Engineer: The feature that stands out at this site is a tyrosine on a helix, with acidic side chains for neighbours. It belongs to the Lmo2707 protein from Bacillota, and the binder is a nanobody. Numbering runs sequentially along each chain.

The target sequence: MIILNCPMKRDYITELLETYDKDGVTFKKIDEKGMKLTFETNIEDEEKAAKIAKETIKATEIGSVLYFQVSVG

The starting nanobody: QVQLVESGGGLVQVGGSLRLSCVVSGSYSSYYILGWYRQAPGKRREMVADIFSSGKTFYAGSVKGRFTISRDNAKKTSYLQMNNVKPEDTGVYYCRLLSYGDYWGQGTQVTVSS

The predicted pose of the binder on its target:
Amino acid sequence: MIILNCPMKRDYITELLETYDKDGVTFKKIDEKGMKLTFETNIEDEEKAAKIAKETIKATEIGSVLYFQVSVG
Amino acid sequence: QVQLVESGGGLVQVGGSLRLSCVVSGSYSSYYILGWYRQAPGKRREMVADIFSSGKTFYAGSVKGRFTISRDNAKKTSYLQMNNVKPEDTGVYYCRLLSYGDYWGQGTQVTVSS
Repeated sequence: MIILNCPMKRDYITELLETYDKDGVTFKKIDEKGMKLTFETNIEDEEKAAKIAKETIKATEIGSVLYFQVSVG
Repeated sequence: QVQLVESGGGLVQVGGSLRLSCVVSGSYSSYYILGWYRQAPGKRREMVADIFSSGKTFYAGSVKGRFTISRDNAKKTSYLQMNNVKPEDTGVYYCRLLSYGDYWGQGTQVTVSS
């Protein structure tokens, strides 16, 4: 499980991660409660998936100025 | 090699409309974000609109309801329809492709005159 705590722009972040498909790595949102988004990933190395999610968000203009945290849950 | 070429910029009257085009050539992933950005003289470049490979769109608050981003996948082209333009819309408009790489066009000037 990849847990994302993100106060703002959660719709943008969801679209960004759910469209991600580089090197066969995928994300699927399975829960959203308040500012917390929970994603399922298709790879076993969840720490790698969390790093990919963080880097992908920060590559966008919106994501580069967002306050957010990514963790493995 | 990926290249982006903008067109359609020019002079437009306040309240008028203009359509910008961005043709993407070369090979890129099925995962991508096509975007339009703009830079006014003396200001930082800002995001105007993004369209994701899924077709989902997002807009800066200052243009929401007036501008529409769209895409023609067969032509590998992104469009920015600018309606009800304002003087503050004046600037150089850049197309951006974010995929495995991060690619920018050369920019096209839009000037809104009263």

That tyrosine is the target's Y12, flanked by D11 and E15. What do we know about how the nanobody sits there?

Analyst: Very little at first, because the starting design gives no reliable modelled complex. Remember too that the structures and the binding outcomes are all computed; nobody has measured any of them.

Engineer: The first variant is S54H, in the binder's CDR2. What does the serine do, and what does histidine change?

Analyst: With no trustworthy pose for the start, the contacts of S54 are unknown. S54H comes out behind in the prediction, so the starting design stays the reference. H54 has no dependable pose either, so the contacts don't explain the result.

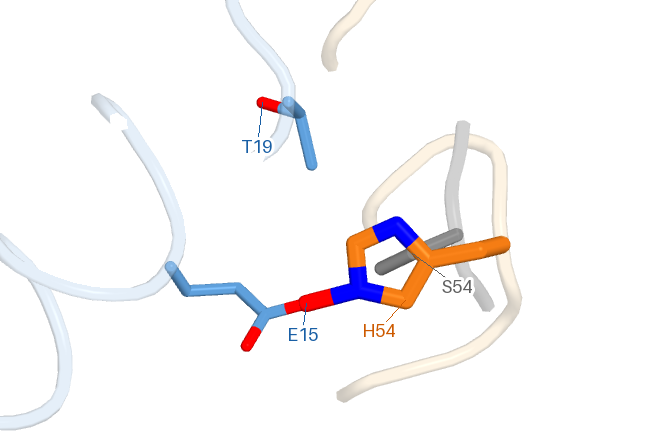
Close-up of S54H near target residues E15 and T19, with the old side chain gray, the new one orange and the target's residues blue. Each close-up shows one of several predicted models, with close polar atoms joined by dashes; the description keeps to bonds found in a majority of the models.

Engineer: Next is D102V, in CDR3. It swaps an acid for a small greasy side chain. How does it fare?

Analyst: The old contacts are again unknown. This variant comes out ahead in the prediction and becomes the reference. V102 lies at the edge of the target's A59 and E61, making only slight contact. A likely reason is charge: an aspartate near E61 would put two negative groups close together, and valine removes one.

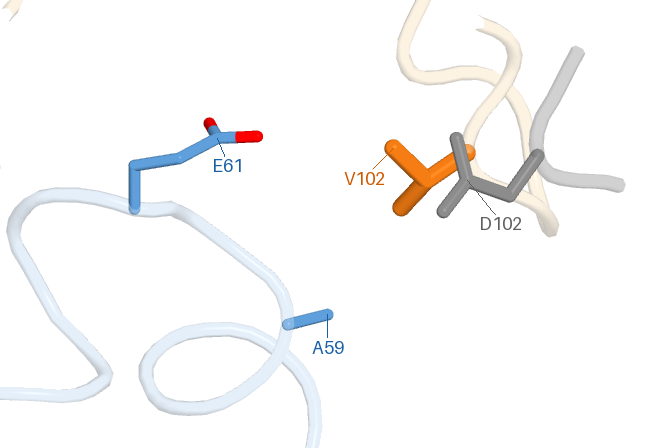
Close-up of D102V with target residues A59 and E61.

Engineer: From that reference, take Y31V + Y100R, one substitution in CDR1 and one in CDR3. What are the two tyrosines doing?

Analyst: Y31 rests against the target's T19 and Y20, while Y100 hydrogen-bonds to D21 and lies against K22. The double variant is predicted to come out behind, so the reference stands. No reliable pose survives to show new contacts. Losing two aromatic rings that touch the target may be the cause, but the pair can't be separated here.

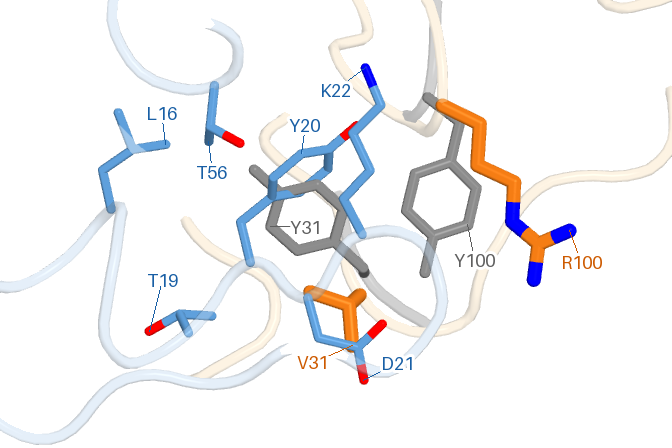
Close-up of Y31V and Y100R with target residues L16, T19, Y20, D21, K22 and T56.

Engineer: Y32Q + I33L stays within CDR1. What is there to lose?

Analyst: Not much: Y32 has no lasting contact with the target, and I33 only grazes Y12 and L16. In the prediction, this variant comes out far ahead, and it is the new reference. Q32 now hydrogen-bonds to T19, K22 and the backbone of L16, and L33 brushes Y12 and T60. Nearby, the binder's S30 gains hydrogen bonds to D21 and K22, while Y31 gives up its packing on T19 and Y20. Glutamine's polar amide probably suits this polar patch, though the two substitutions arrive together.

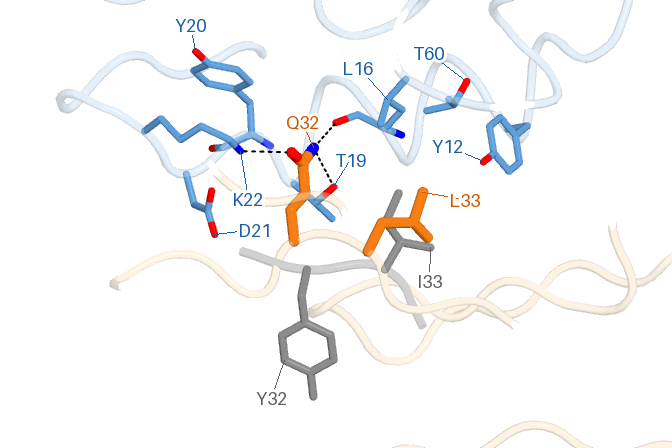
Close-up of Y32Q and I33L with target residues Y12, L16, T19, Y20, D21, K22 and T60.

Engineer: Now Q32Y + F58Y + L98A, which touches all three CDRs. What does each old residue contribute?

Analyst: Q32 has the hydrogen bonds just described. F58, in CDR2, packs against D11, Y12 and E15. L98, in CDR3, lightly meets L16, A59 and T60. The triple variant falls far behind in the prediction and is dropped. Its pose is too uncertain to read, so the blame can't be divided.

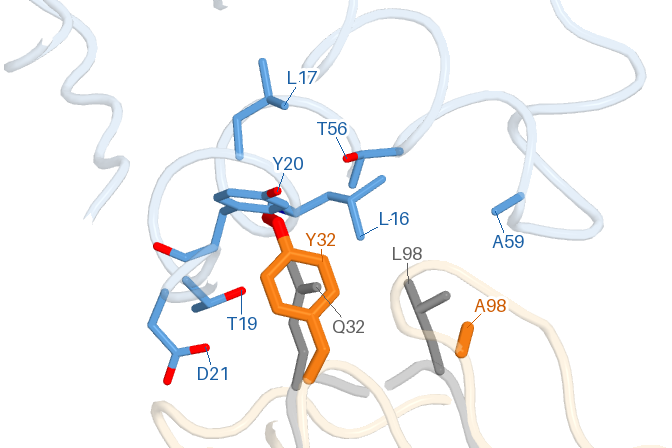
Close-up of Q32Y and L98A with target residues L16, L17, T19, Y20, D21, T56 and A59.

Engineer: What if L98 is left alone, giving just Q32Y + F58Y?

Analyst: The same two sets of contacts are at stake: Q32's polar network and F58's packing around Y12. This variant also comes out far behind in the prediction, and the reference is unchanged. The pose is again unreliable. The comparison does show that the setback doesn't require L98A. Either tyrosine, or both, could be responsible.

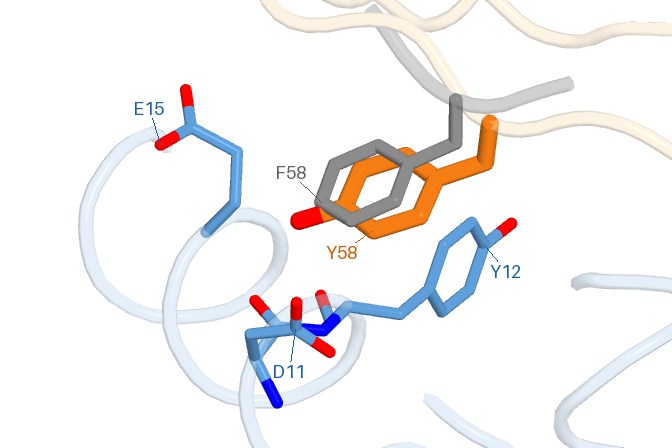
Close-up of F58Y with target residues D11, Y12 and E15.

Engineer: Q32F + F58Y + Y100D tries phenylalanine at 32 and an acid at 100. What does Y100 touch in this reference?

Analyst: Y100 packs on K22 and hydrogen-bonds to D23; Q32 and F58 are as before. The variant is predicted to be far behind, so it isn't kept. This time there is a pose to read. F32 packs on L16, T19, Y20 and T56, and Y58 contacts D11 and Y12, hydrogen-bonding to their backbones. L98 also packs on A59. Yet D100 hardly reaches K22, and S30 loses its contacts there. One inference is that added greasy contact doesn't repay the lost polar contacts, since phenylalanine can't replace glutamine's side-chain hydrogen bonds.

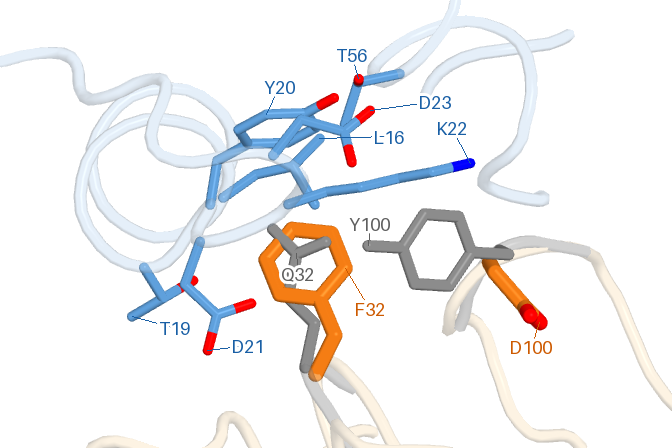
Close-up of Q32F and Y100D with target residues L16, T19, Y20, D21, K22, D23 and T56.

Engineer: S30G + Y100K works on the side of the site around K22. What holds there now?

Analyst: S30 hydrogen-bonds to D21 and K22, and Y100 has its packing and its bond to D23. The variant lands far behind in the prediction, leaving the reference in place. G30 makes no lasting contact, and K100 just skims K22 and D23. Glycine has no side chain to replace serine's hydroxyl, which probably contributes, but the share of each substitution is unknown.

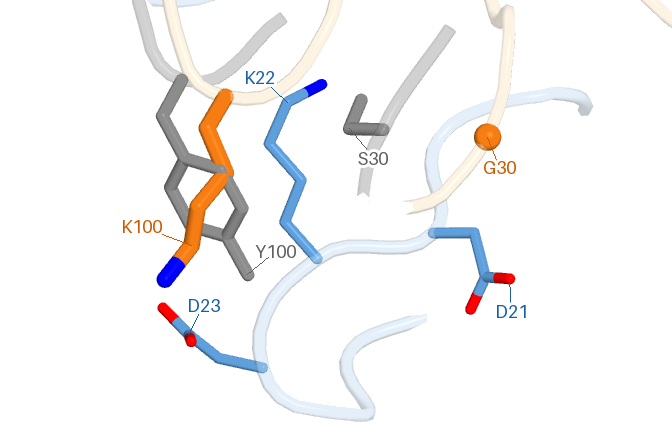
Close-up of Y100K and S30G with target residues D21, K22 and D23.

Engineer: F52A + S53P + L98T makes two changes in CDR2 and one in CDR3. Which old contacts are largest?

Analyst: Those of F52, which packs on Y12, E15, L16 and T19. S53 touches T19 only lightly, and L98 has its light contacts with L16, A59 and T60. The variant comes out far behind in the prediction and goes no further. It has no dependable pose. Shrinking a central aromatic ring to a methyl group is a plausible reason, but three changes came together.

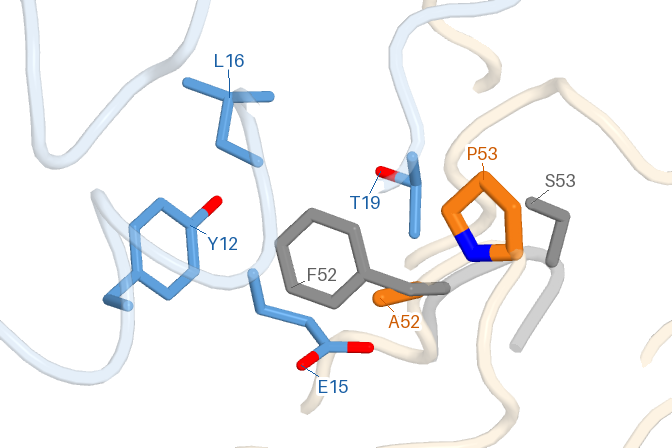
Close-up of F52A and S53P, with the variant laid onto the earlier design's pose, near target residues Y12, E15, L16 and T19.

Engineer: Y31L is a single substitution in CDR1. Is Y31 still important after its earlier shift?

Analyst: Its direct contact is small, a light touch on D21. Even so, Y31L is far behind in the prediction, and the reference holds. L31 has no lasting contact, and the loss spreads: S30 loses its hydrogen bond and packing at K22, and Q32 loses its bond there. Perhaps the tyrosine helps hold CDR1 in place, but the contacts alone don't prove it.

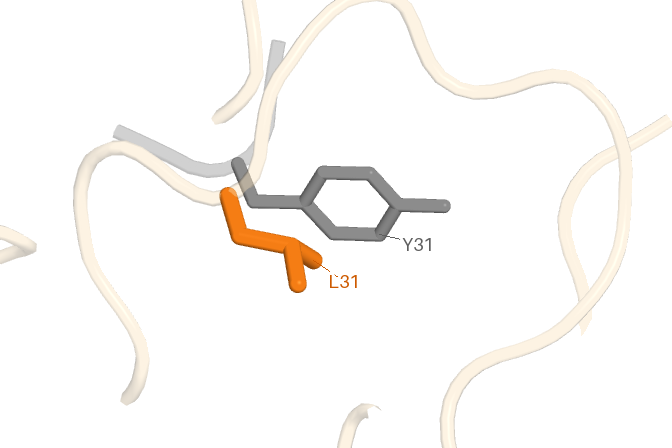
Close-up of Y31L, where no target residue is close enough to be drawn.

Engineer: Y31K + R96K + L98I puts lysine at two positions. What does R96 do?

Analyst: R96, in CDR3, hydrogen-bonds to the backbone of A59. Y31 touches D21, and L98 has its light contacts. This variant is also predicted to be far behind, and it is set aside. K96 only brushes Y12, I98 only T60, and K31 nothing lasting. S30 loses its packing on K22 as well. Lysine keeps arginine's positive charge but not its hydrogen bond here, which may matter; no single substitution can be blamed.

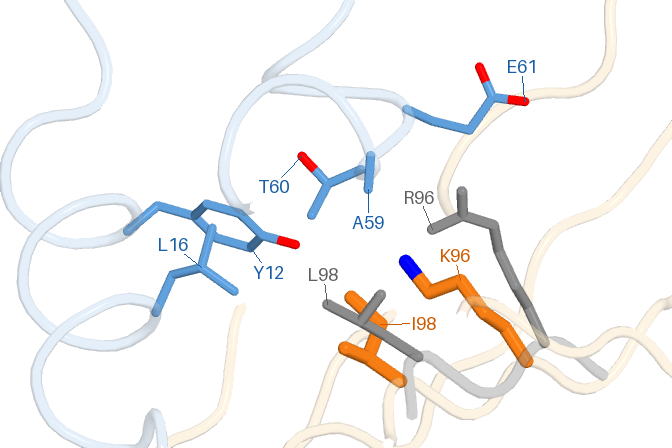
Close-up of R96K and L98I with target residues Y12, L16, A59, T60 and E61.

Engineer: F58Q tests position 58 by itself, with a polar side chain for the ring that packs on D11, Y12 and E15. What happens?

Analyst: It comes out far behind in the prediction, and F58 stays. No reliable pose shows where Q58 goes. The likely reason is the loss of the aromatic surface beside Y12, which glutamine's amide can't replace.

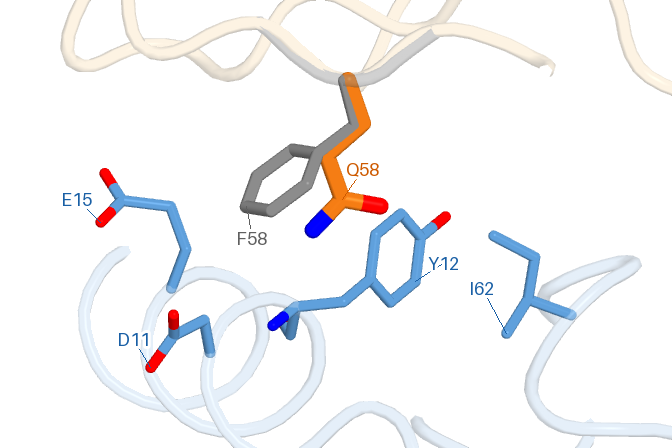
Close-up of F58Q, with the variant laid onto the earlier design's pose, near target residues D11, Y12, E15 and I62.

Engineer: S30M isolates position 30, replacing the small hydroxyl that bonds to D21 and K22 with a longer, greasy side chain. Does the extra size help?

Analyst: Not in the prediction, where S30M is far behind and the reference survives. M30 packs on D21, V102 packs on A59, and W104 on E61. Against those gains, Q32 loses its hydrogen bond to K22 and Y100 its bond to D23. Methionine can't supply serine's hydrogen bonds to these charged residues, which is the probable cost.

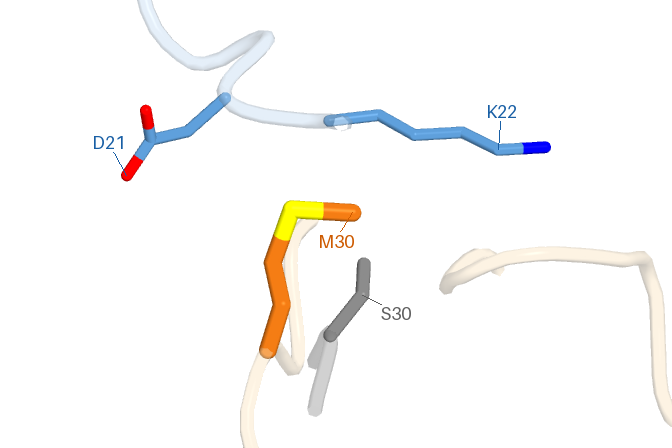
Close-up of S30M with target residues D21 and K22.

Engineer: D50P + K56R returns to CDR2. What are the aspartate and lysine holding?

Analyst: D50 hydrogen-bonds to Y12 and packs on it, and K56 packs on E15. The pair comes out far behind in the prediction, so neither is adopted. The pose can't be trusted for new contacts. Since arginine preserves the positive charge, losing D50's acid is the more obvious suspect, but the pair doesn't settle it.

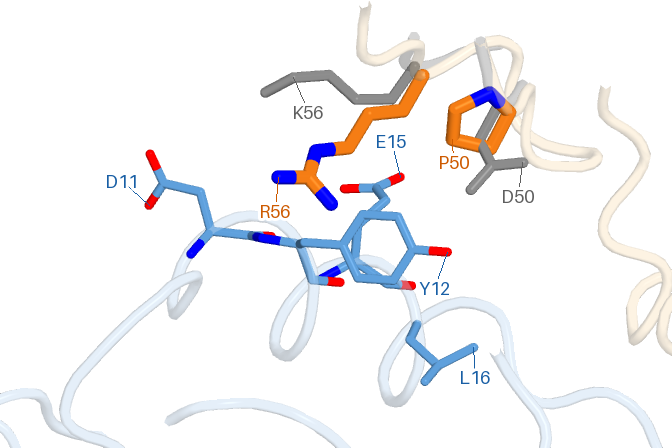
Close-up of K56R and D50P, with the variant laid onto the earlier design's pose, near target residues D11, Y12, E15 and L16.

Engineer: S54P goes back to a position tried at the start, now with a readable reference. What does S54 touch?

Analyst: It hydrogen-bonds to E15. S54P falls far behind in the prediction, and the serine remains. There is no reliable new pose. Proline's side chain has no group to make that hydrogen bond, which is a reasonable explanation.

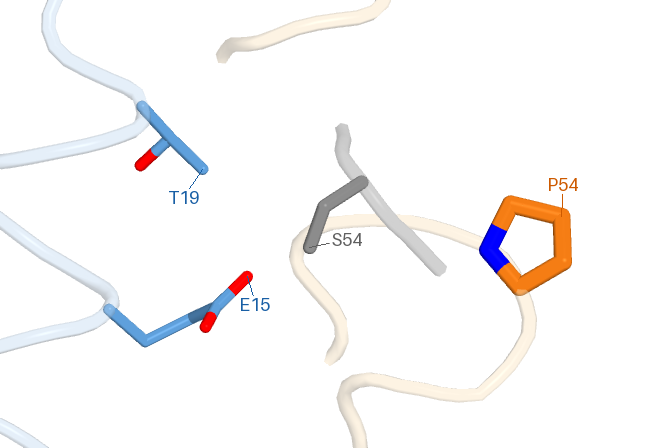
Close-up of S54P, with the variant laid onto the earlier design's pose, near target residues E15 and T19.

Engineer: F52Y keeps the ring that packs on Y12, E15, L16 and T19 and adds only a hydroxyl. Is that tolerated?

Analyst: Far from it: the prediction puts this variant far behind, and the reference keeps F52. The new pose is unreliable. The added polar group may be poorly accommodated where the ring packs closely, but no contact shows this directly.

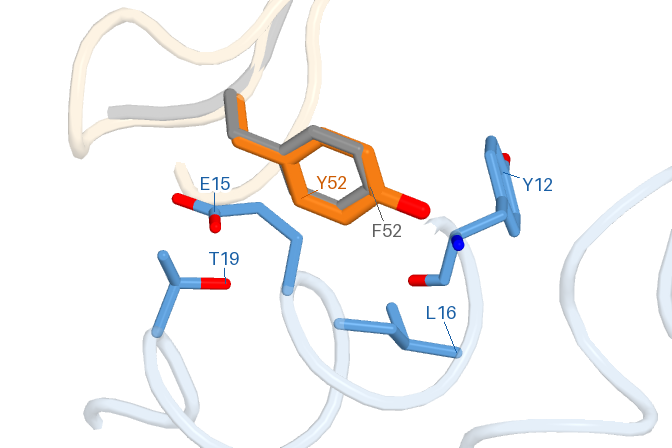
Close-up of F52Y, with the variant laid onto the earlier design's pose, near target residues Y12, E15, L16 and T19.

Engineer: Y28F + Y31L + S99G brings Y31L back with company in CDR1 and CDR3. What do the old residues do?

Analyst: Y28 has no lasting contact, Y31 touches D21 lightly, and S99 grazes K22. Together the substitutions come out ahead in the prediction, and the variant becomes the reference. G99 now hydrogen-bonds to K22 through its own backbone, and R96 packs on E61. L31 still touches D21, and F28 touches nothing lasting. The new bond to K22 may help. Y31L alone did badly, so its partners seem to matter, but which one is unresolved.

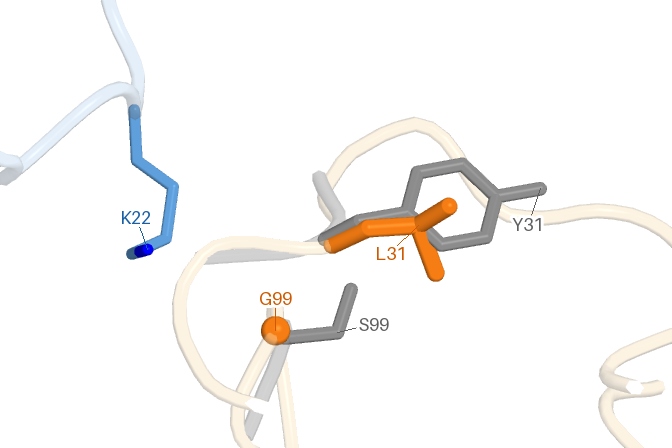
Close-up of S99G and Y31L with target residue K22.

Engineer: Which design is the overall best, and how does it compare with the start?

Analyst: It is this latest reference, which comes out far ahead of the starting design in the prediction, with a confident modelled interface.

The final sequence: QVQLVESGGGLVQVGGSLRLSCVVSGSFSSLQLLGWYRQAPGKRREMVADIFSSGKTFYAGSVKGRFTISRDNAKKTSYLQMNNVKPEDTGVYYCRLLGYGVYWGQGTQVTVSS

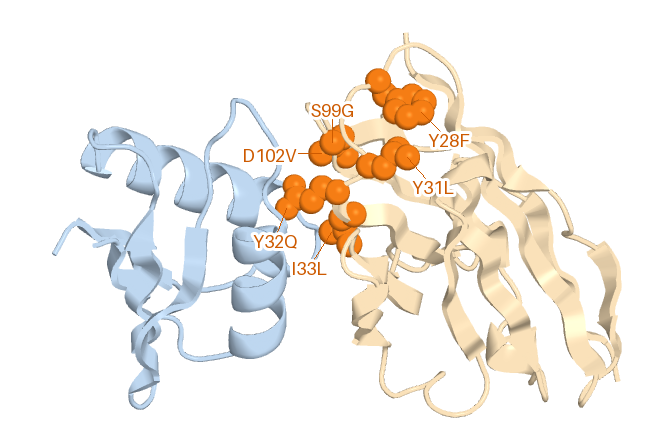
The whole final complex, with the target pale blue, the binder pale orange and the side chains that differ from the start shown as orange spheres.

Engineer: What, then, does this target want from a binder?

Analyst: Around Y12 and E15, the predictions favor phenylalanine at binder positions 52 and 58. F52Y and F58Q each fail alone, so neither an added hydroxyl at 52 nor a polar replacement at 58 looks safe. Beside them, D50 bonds to Y12, S54 bonds to E15, and K56 packs on E15. Keep S54, since histidine and proline both do worse; the case for D50 and K56 rests on their contacts and one joint test.

Around T19 to D23, small or polar groups do well: S30, Q32 and the backbone of G99. Methionine at 30 fails alone. Aromatics at 32 fail only alongside F58Y, so that warning is weaker. Y100 packs on K22 and bonds to D23; arginine, aspartate and lysine there all accompany losses, but never alone. Leucine at 31 is favored only with its partners.

At E61, the predictions favor R96, which forms a salt bridge, with Y37 and W104 packing alongside. They also favor avoiding an acid at 102, where valine does better.